Nanobody mutations against a DUF4387 domain-containing protein

The target is a DUF4387 domain-containing protein: MSKLVELASTIRSKNAGVDHITFDILFSDPAAYEQVKASHVLTPERVAGLYHVAPERVVRFVTFDPARAIKFTIRRDQPSGSPGEGDVMGSQQYAPLLDLEVSG

The starting nanobody, numbered sequentially along its chain, is: EVQLVESGGGLVQPGGSLTLSCAASGFTGEFDFMAWYRQAPGKKRELVAGVLDDDMKLYMDSVKGRFTISRDNAKNSVYLQMNSLRAEDTAVYYCAAYDLDDDTDDYEYWGQGTLVTVSS

Modelled complex:
């Protein structure tokens, strides 16, 4: 088992407007990218659960082979900087992704 | 009709520099990913560098520190600055652009290629 942060070359998030936040996971190692895809650690359902949102709130989810990238967007019910978040730019919202366990 | 046109290829000496440009026409909006690929004779096509719509960039290991990708979303253009060129960088370079929000069958677009030759 490996953590997502050990396999990805970049994990980031940022606000997309006032009520959306976008996440990018990029891989420089093709084998790591294929391992993460095969594990299904990142799916619309898994990220909805991780971020405690209804599945309809995952408004974009793309596995994009040409860039070895996984990208998803969540529509928030509350403005950025909600209680307990503390990140008005949305740049720290990727933190729950770092320790995800990836099989293989 | 979406068209990608590359320019800037040519013959250059080792250690030299070139700037590749690619302009997309016939597309309204922004591509999700724009990239440069290359293919040397007898070799598989490989991703050289790419840039996402939020300006997140990736590079193959052998070009890191030597090549810089950038994009101009207002012009739907992508550029590759190639410095410290080596003989192994000789290849046909292809521009690619990807529209992941389009639900049509045509999610990817390719240019015709521009030749870069690095030779003494």
């Amino acid at each position: 088992m490996s953590k997502l942060v050990e396999l990805a070359s970049t994990i980031r998030s940022k606000n997309a407007g006032v009520d959306h936040i976008t996440f990018d996971i990029l891989f420089s190692d093709p084998a790591a990218y294929e391992q993460v895809k095969a594990s299904h650690v990142l799916t619309p359902e898994r990220v909805a659960g991780l971020y405690h949102v209804a599945p309809e709130r995952v408004v974009r989810f793309v596995t994009f082979d040409p860039a070895r990238a996984i990208k998803f967007t969540i529509r928030r019910d509350q403005p950025s900087g909600s209680p307990g978040e503390g990140d008005v730019m949305g740049s720290q919202q990727y933190a729950p992704l770092l320790d995800l366990e990836v099989s293989g | 009709e979406v068209q990608l046109v590359e320019s800037g290829g040519g013959l250059v000496q080792p250690g030299g520099s070139l700037t590749l440009s690619c302009a997309a026409s016939g597309f309204t909006g922004e591509f999700d990913f724009m990239a440069w690929y290359r293919q040397a004779p007898g070799k598989k096509r490989e991703l050289v560098a790419g840039v996402l719509d939020d300006d997140m960039k990736l590079y193959m290991d052998s070009v890191k520190g030597r090549f810089t990708i950038s994009r101009d979303n207002a012009k739907n253009s992508v550029y590759l600055q190639m410095n410290s060129l080596r003989a192994e960088d000789t290849a046909v370079y292809y521009c690619a652009a990807y529209d992941l929000d389009d639900d049509t069958d045509d999610y990817e677009y390719w240019g015709q290629g521009t030749l870069v030759t690095v030779s003494s």

All structures and outcomes here are a structural model's predictions, unverified by experiment.

Judge the mutant with K57T in CDR2 and D106I in CDR3, made from a starting nanobody that cannot be reliably placed on the target: does predicted binding drop? No, it climbs, and this mutant becomes the incumbent, the best design so far. I106 rests against target F64, while T57 finds no lasting partner. Trading a charge for a hydrocarbon beside an aromatic ring plausibly helps, though either mutation could be responsible.

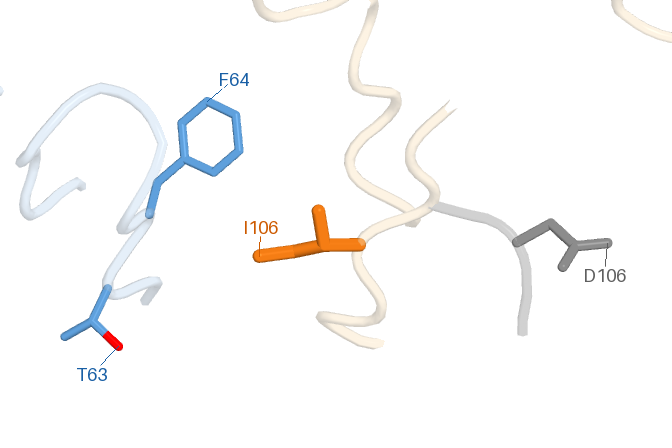
D106I near target T63 and F64, with the old binder laid onto the new pose, the old side chain gray, the new one orange and target residues blue. Here and below, any dashes link polar atoms that lie close in one sampled model; the text follows the consensus of the predictions, so the two can differ.

Quick check on L58K with L100I, where the leucines touch target A67 and V62 respectively: gain, loss, or wash? A large predicted gain, and both are kept. K58 lies against target L26 and A67 and hydrogen-bonds to the backbone of F27 and A67, despite the positive R68 nearby. I100 touches target V62 and F64 and forms a backbone hydrogen bond with R60. Either set of contacts could supply the gain.

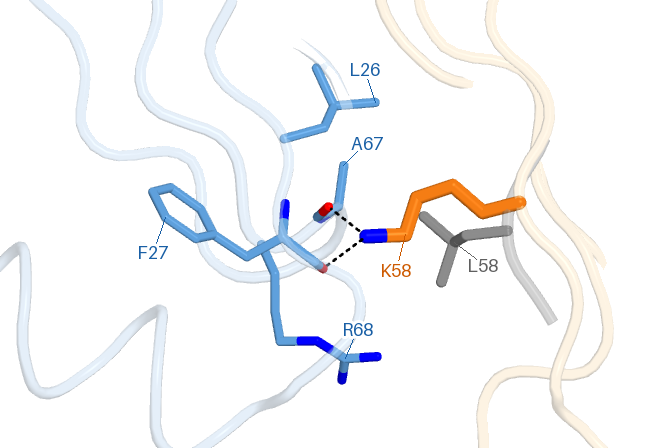
L58K beside target L26, F27, A67 and R68.

M56 touches target R12, D24 and L26, and Y98 touches target F64 and P66. Where does M56L with Y98F land relative to the incumbent? Above it in the model, so both carry forward. Each keeps its partners, while binder D32 gains a salt bridge to target R60 and framework Y37 bonds to the backbone of target P66. Less polar side chains may suit these spots.

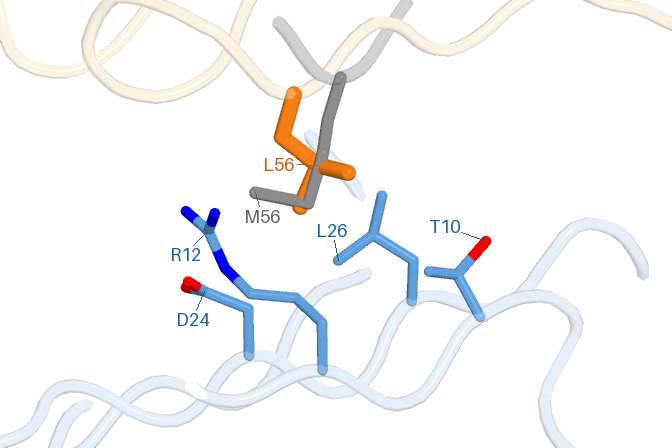
M56L among target T10, R12, D24 and L26.

K58Y with I100Y replaces the lysine bonded to target F27 and A67 and the isoleucine contacting target R60 and F64. If you ordered it, should you expect better or worse binding? Far worse, so the incumbent stays. Y58 trades the lysine's contacts for a hydrogen bond to target R68. Y100 leaves target F64 to lean on R60 and V62, which binder T104 loses. The rings may be too bulky.

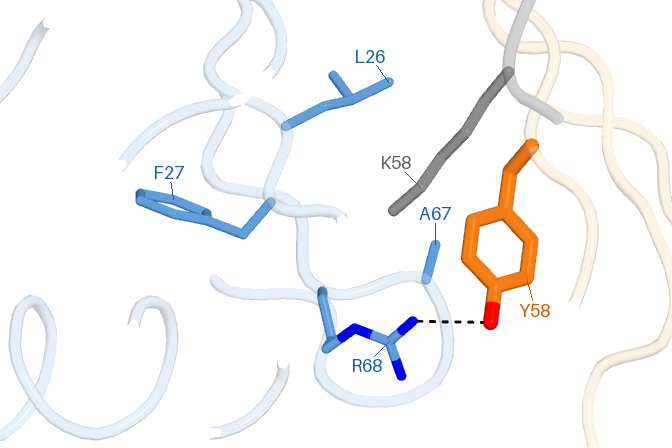
K58Y beside target L26, F27, A67 and R68.

L52 touches target D24 and F64, and D53 forms salt bridges with target R12 and K71. Does predicted binding drop with L52N and D53S? Yes, sharply, and the mutant can no longer be placed reliably. Losing the hydrophobic contact, the salt bridges or both could explain it.

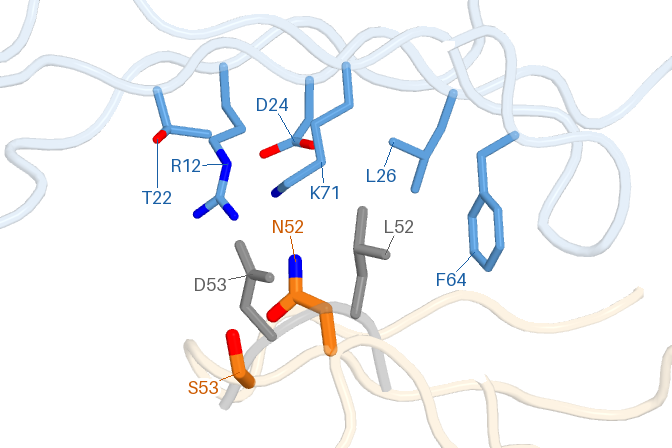
L52N and D53S laid onto the incumbent's pose, near target R12, D24, F64 and K71.

L52F changes that same leucine, and T104L changes a threonine touching target R60 and V62. Together, are they a gain, loss, or wash? A predicted gain, and both join the incumbent. F52 meets target F64, A67 and K71, and L104 keeps the threonine's partners. Binder D53 loses its salt bridges, which suggests that added hydrophobic contact more than repays them.

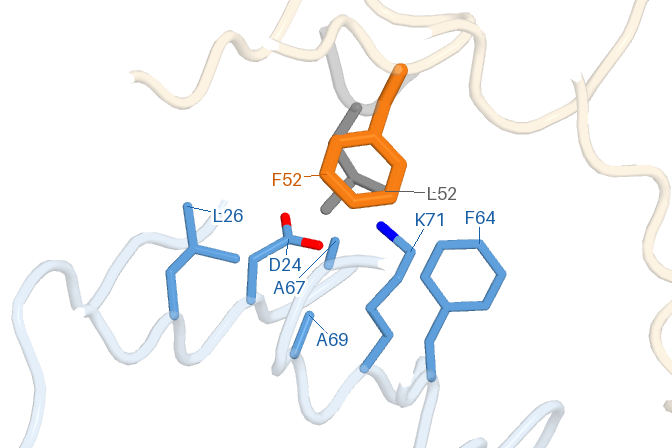
L52F among target D24, L26, F64, A67, A69 and K71.

Where does F52L with F98L land, removing one ring from target F64, A67 and K71 and another from F64 and P66? Far below the incumbent in predicted binding. L52 returns to target D24 and F64, binder D53 regains its salt bridges, and L98 keeps the ring's partners. Leucines probably cover this patch less fully.

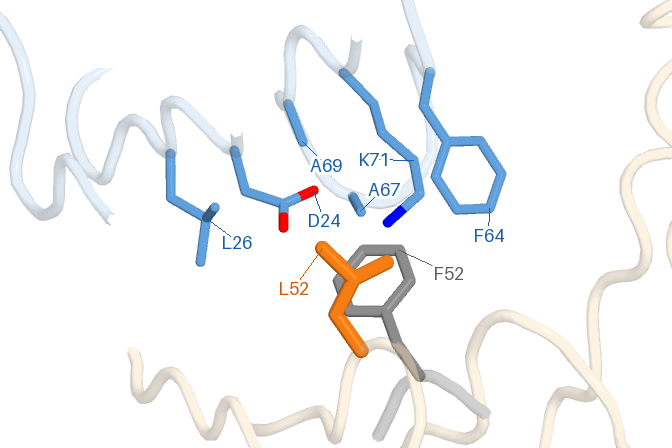
F52L among target D24, L26, F64, A67, A69 and K71.

K58 bonds to the target backbone, and L104 touches target R60 and V62. Would K58R with L104D bind better or worse? Worse, the model predicts. R58 preserves the lysine's contacts, while D104 still touches target V62 and adds a salt bridge to R60 and a hydrogen bond to the F61 backbone. These contacts do not explain the loss, though stripping water from aspartate may be costly.

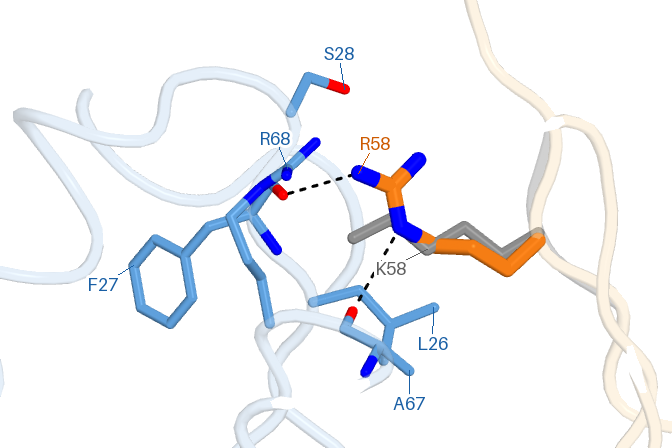
K58R beside target L26, F27, S28, A67 and R68.

Judge L56W with I106Y, where the leucine spans target R12, D24 and L26 and the isoleucine meets F64: does predicted binding drop? Yes, steeply. W56 shifts to target T10 and R12, and Y106 reaches target F64 and P66. Salt bridges appear elsewhere, but binder K58 and L104 lose target L26 and V62 respectively, suggesting that the larger rings disturb the fit.

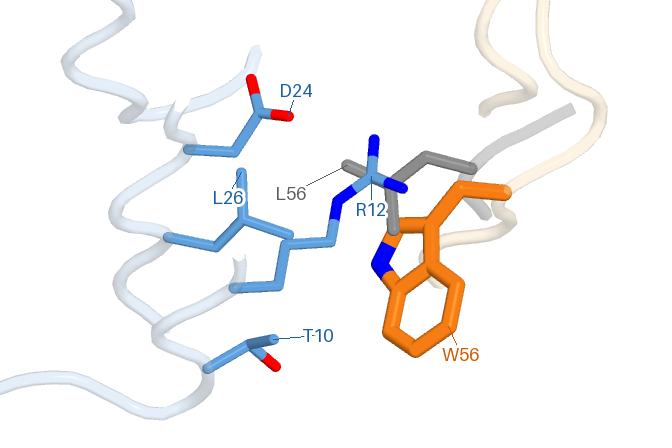
L56W among target T10, R12, D24 and L26.

F98 sits against target F64 and P66, and L104 against target R60 and V62. Is F98Y with L104D a gain, loss, or wash? A predicted loss. Y98 keeps the same partners, while D104 touches only target V62, with no salt bridge this time. Both mutations add polarity where hydrophobic contact seems preferred.

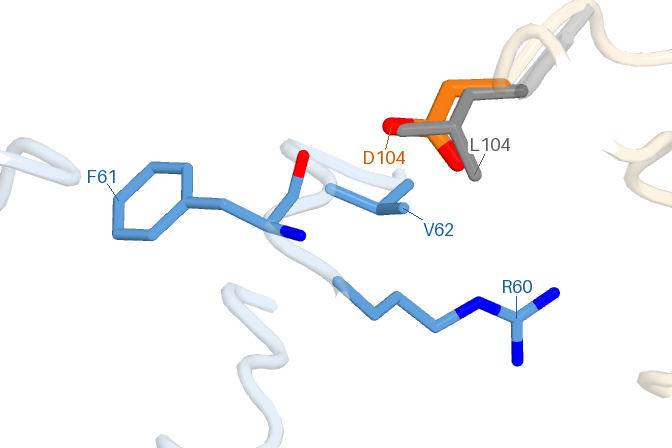
L104D beside target R60, F61 and V62.

D54 has a backbone hydrogen bond with target K14 and lies near the like-charged target D24, while D101 only grazes target R60. Where does D54E with D101E land? Below the incumbent, by prediction. E54 has no lasting contact, and E101 stays marginal. The lost bond might matter, but the contacts give no firm explanation.

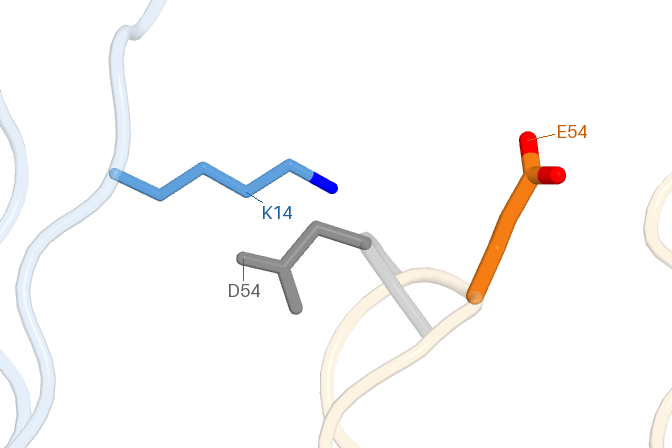
D54E near target K14.

D53 now has no stable partner, while K58 touches target L26 and bonds to F27 and A67. Should you expect D53S with K58I to bind better or worse? Neither: it is predicted to be about the same, and the incumbent stays. I58 retains only target L26, but binder L47 reaches target A67 and binder D61 hydrogen-bonds to target S28, perhaps offsetting the lost bonds.

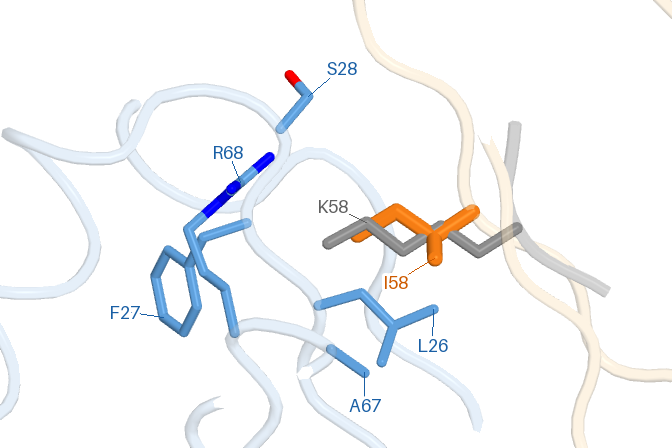
K58I beside target L26, F27, S28, A67 and R68.

L56I with K58L changes the leucine against target R12, D24 and L26, along with that same lysine. Does predicted binding drop? Yes, by a lot. I56 loses target L26, and L58 only brushes target L26 and A67, without hydrogen bonds. Since isoleucine at 58 keeps L26 and is tolerated alongside D53S, uncovering this target leucine is a plausible cause.

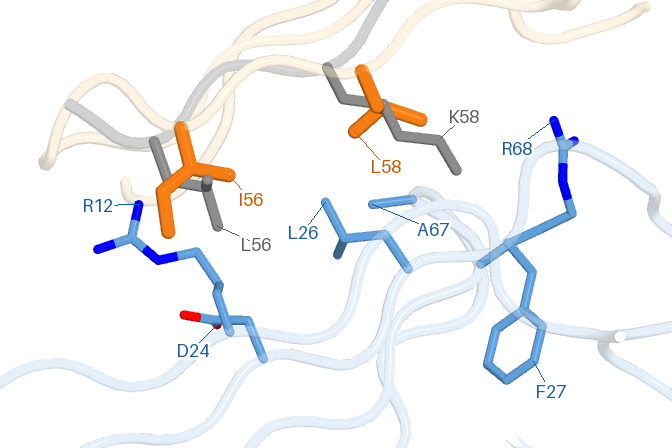
L56I and K58L with target R12, D24, L26, F27, A67 and R68.

Quick check on D54Y with I100F, where the old residues contact target K14 and F64 respectively: gain, loss, or wash? A large predicted loss. Y54 holds on to nothing. F100 spreads across target R60, V62, F64 and K71, but binder L104 loses target V62. As with tyrosine at 100, the ring may crowd its neighbor.

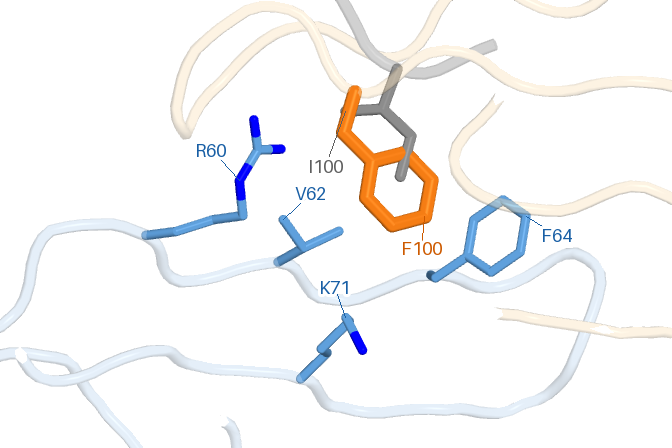
I100F among target R60, V62, F64 and K71.

Where does D54Q with I106L land, given that D54 bonds to target K14 and I106 touches target F64? Below the incumbent in the model. L106 reaches target P66 as well as F64, while Q54 loses the bond. That loss or leucine's different branching could be responsible.

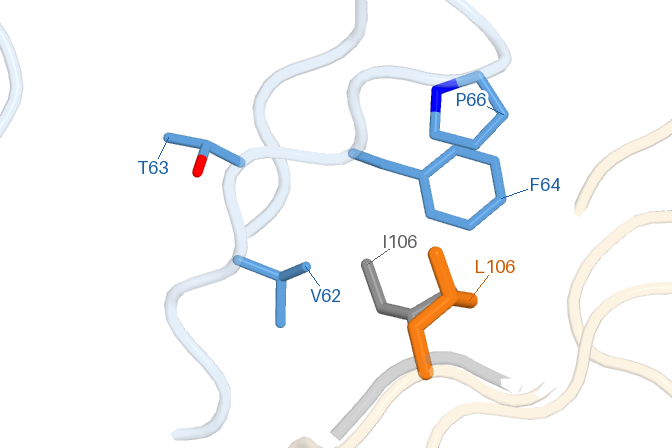
I106L beside target V62, T63, F64 and P66.

D54E with T57F replaces the aspartate bonded to target K14 and a threonine that skims target L26. Would it bind better or worse? About the same, the model predicts, and neither mutation is kept. E54 loses the bond, F57 remains peripheral, and binder D55 gains a salt bridge to target R12. The K14 bond therefore seems dispensable in this setting.

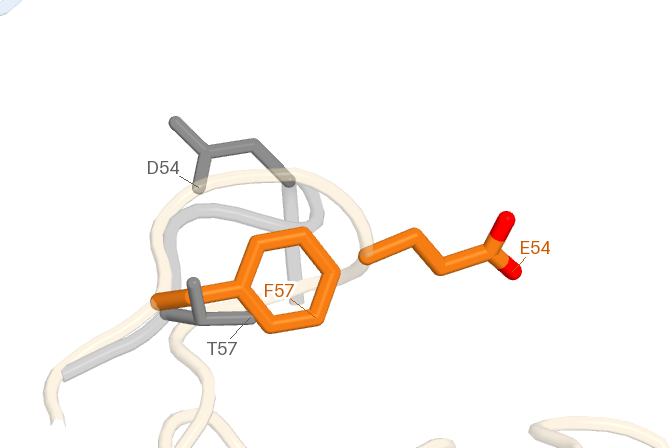
D54E and T57F, with the old binder laid onto the new pose and no target residue close enough to draw.

Judge F98Y with L104G, changing the ring on target F64 and P66 and the leucine on target R60 and V62: does predicted binding drop? Yes, it drops. Y98 keeps its partners, but G104 has no side chain to reach the target. The lost contact, the added hydroxyl or a floppier loop may contribute.

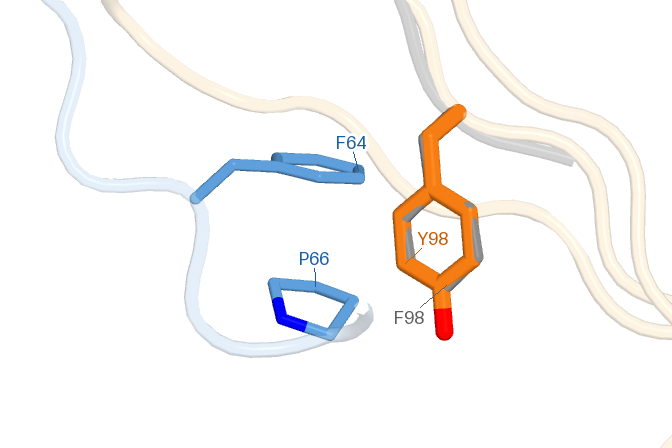
F98Y against target F64 and P66.

F98 and I100 both touch target F64, and F98 also meets target P66. Is F98L with I100M a gain, loss, or wash? A large predicted loss. L98 keeps its partners with a smaller surface, and M100 moves from target F64 to V62. Thinner coverage of F64 is a likely reason.

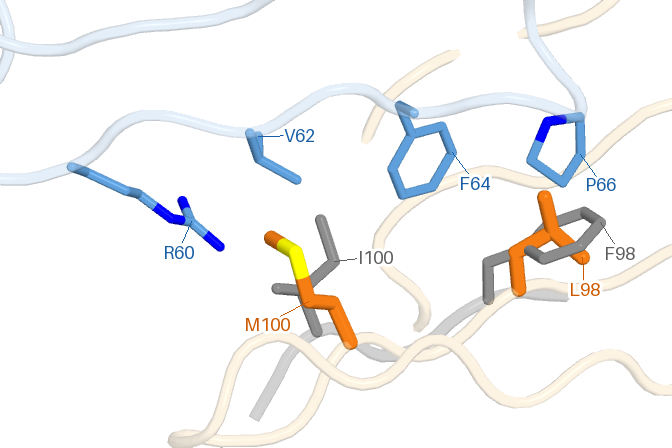
F98L and I100M with target R60, V62, F64 and P66.

The best design overall carries L52F, M56L, K57T, L58K, Y98F, L100I, T104L and D106I. It has a confidently modelled interface and is predicted to bind far better than the start: EVQLVESGGGLVQPGGSLTLSCAASGFTGEFDFMAWYRQAPGKKRELVAGVFDDDLTKYMDSVKGRFTISRDNAKNSVYLQMNSLRAEDTAVYYCAAFDIDDDLDIYEYWGQGTLVTVSS

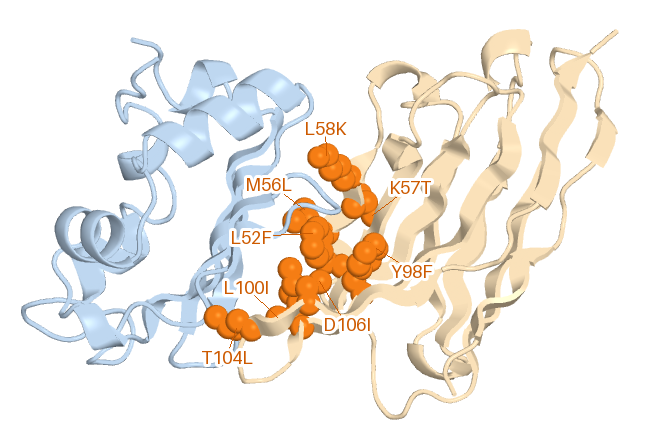
The final complex, with the target pale blue, the binder pale orange and side chains that differ from the start as orange spheres.

What does this target want from a binder? The predictions favor close hydrophobic coverage of target F64, on a strand, and the adjoining loop residues P66 and A67. The binder supplies phenylalanines at 33, 52 and 98 and isoleucines at 100 and 106, with Y37 bonding to the target backbone. Leucines suit the flanks, at 56 against target R12, D24 and L26 and at 104 against target R60 and V62. Lysine at 58 covers target L26 and bonds to the nearby backbone, although isoleucine paired with D53S does about as well.

The predictions disfavor rings at binder positions 56, 58, 100 and 106, smaller replacements for F52 and F98, aspartate or glycine at 104, and changes that uncover target L26. Extra salt bridges do not reliably help. Because the mutations come in pairs, each preference at a single position remains an inference.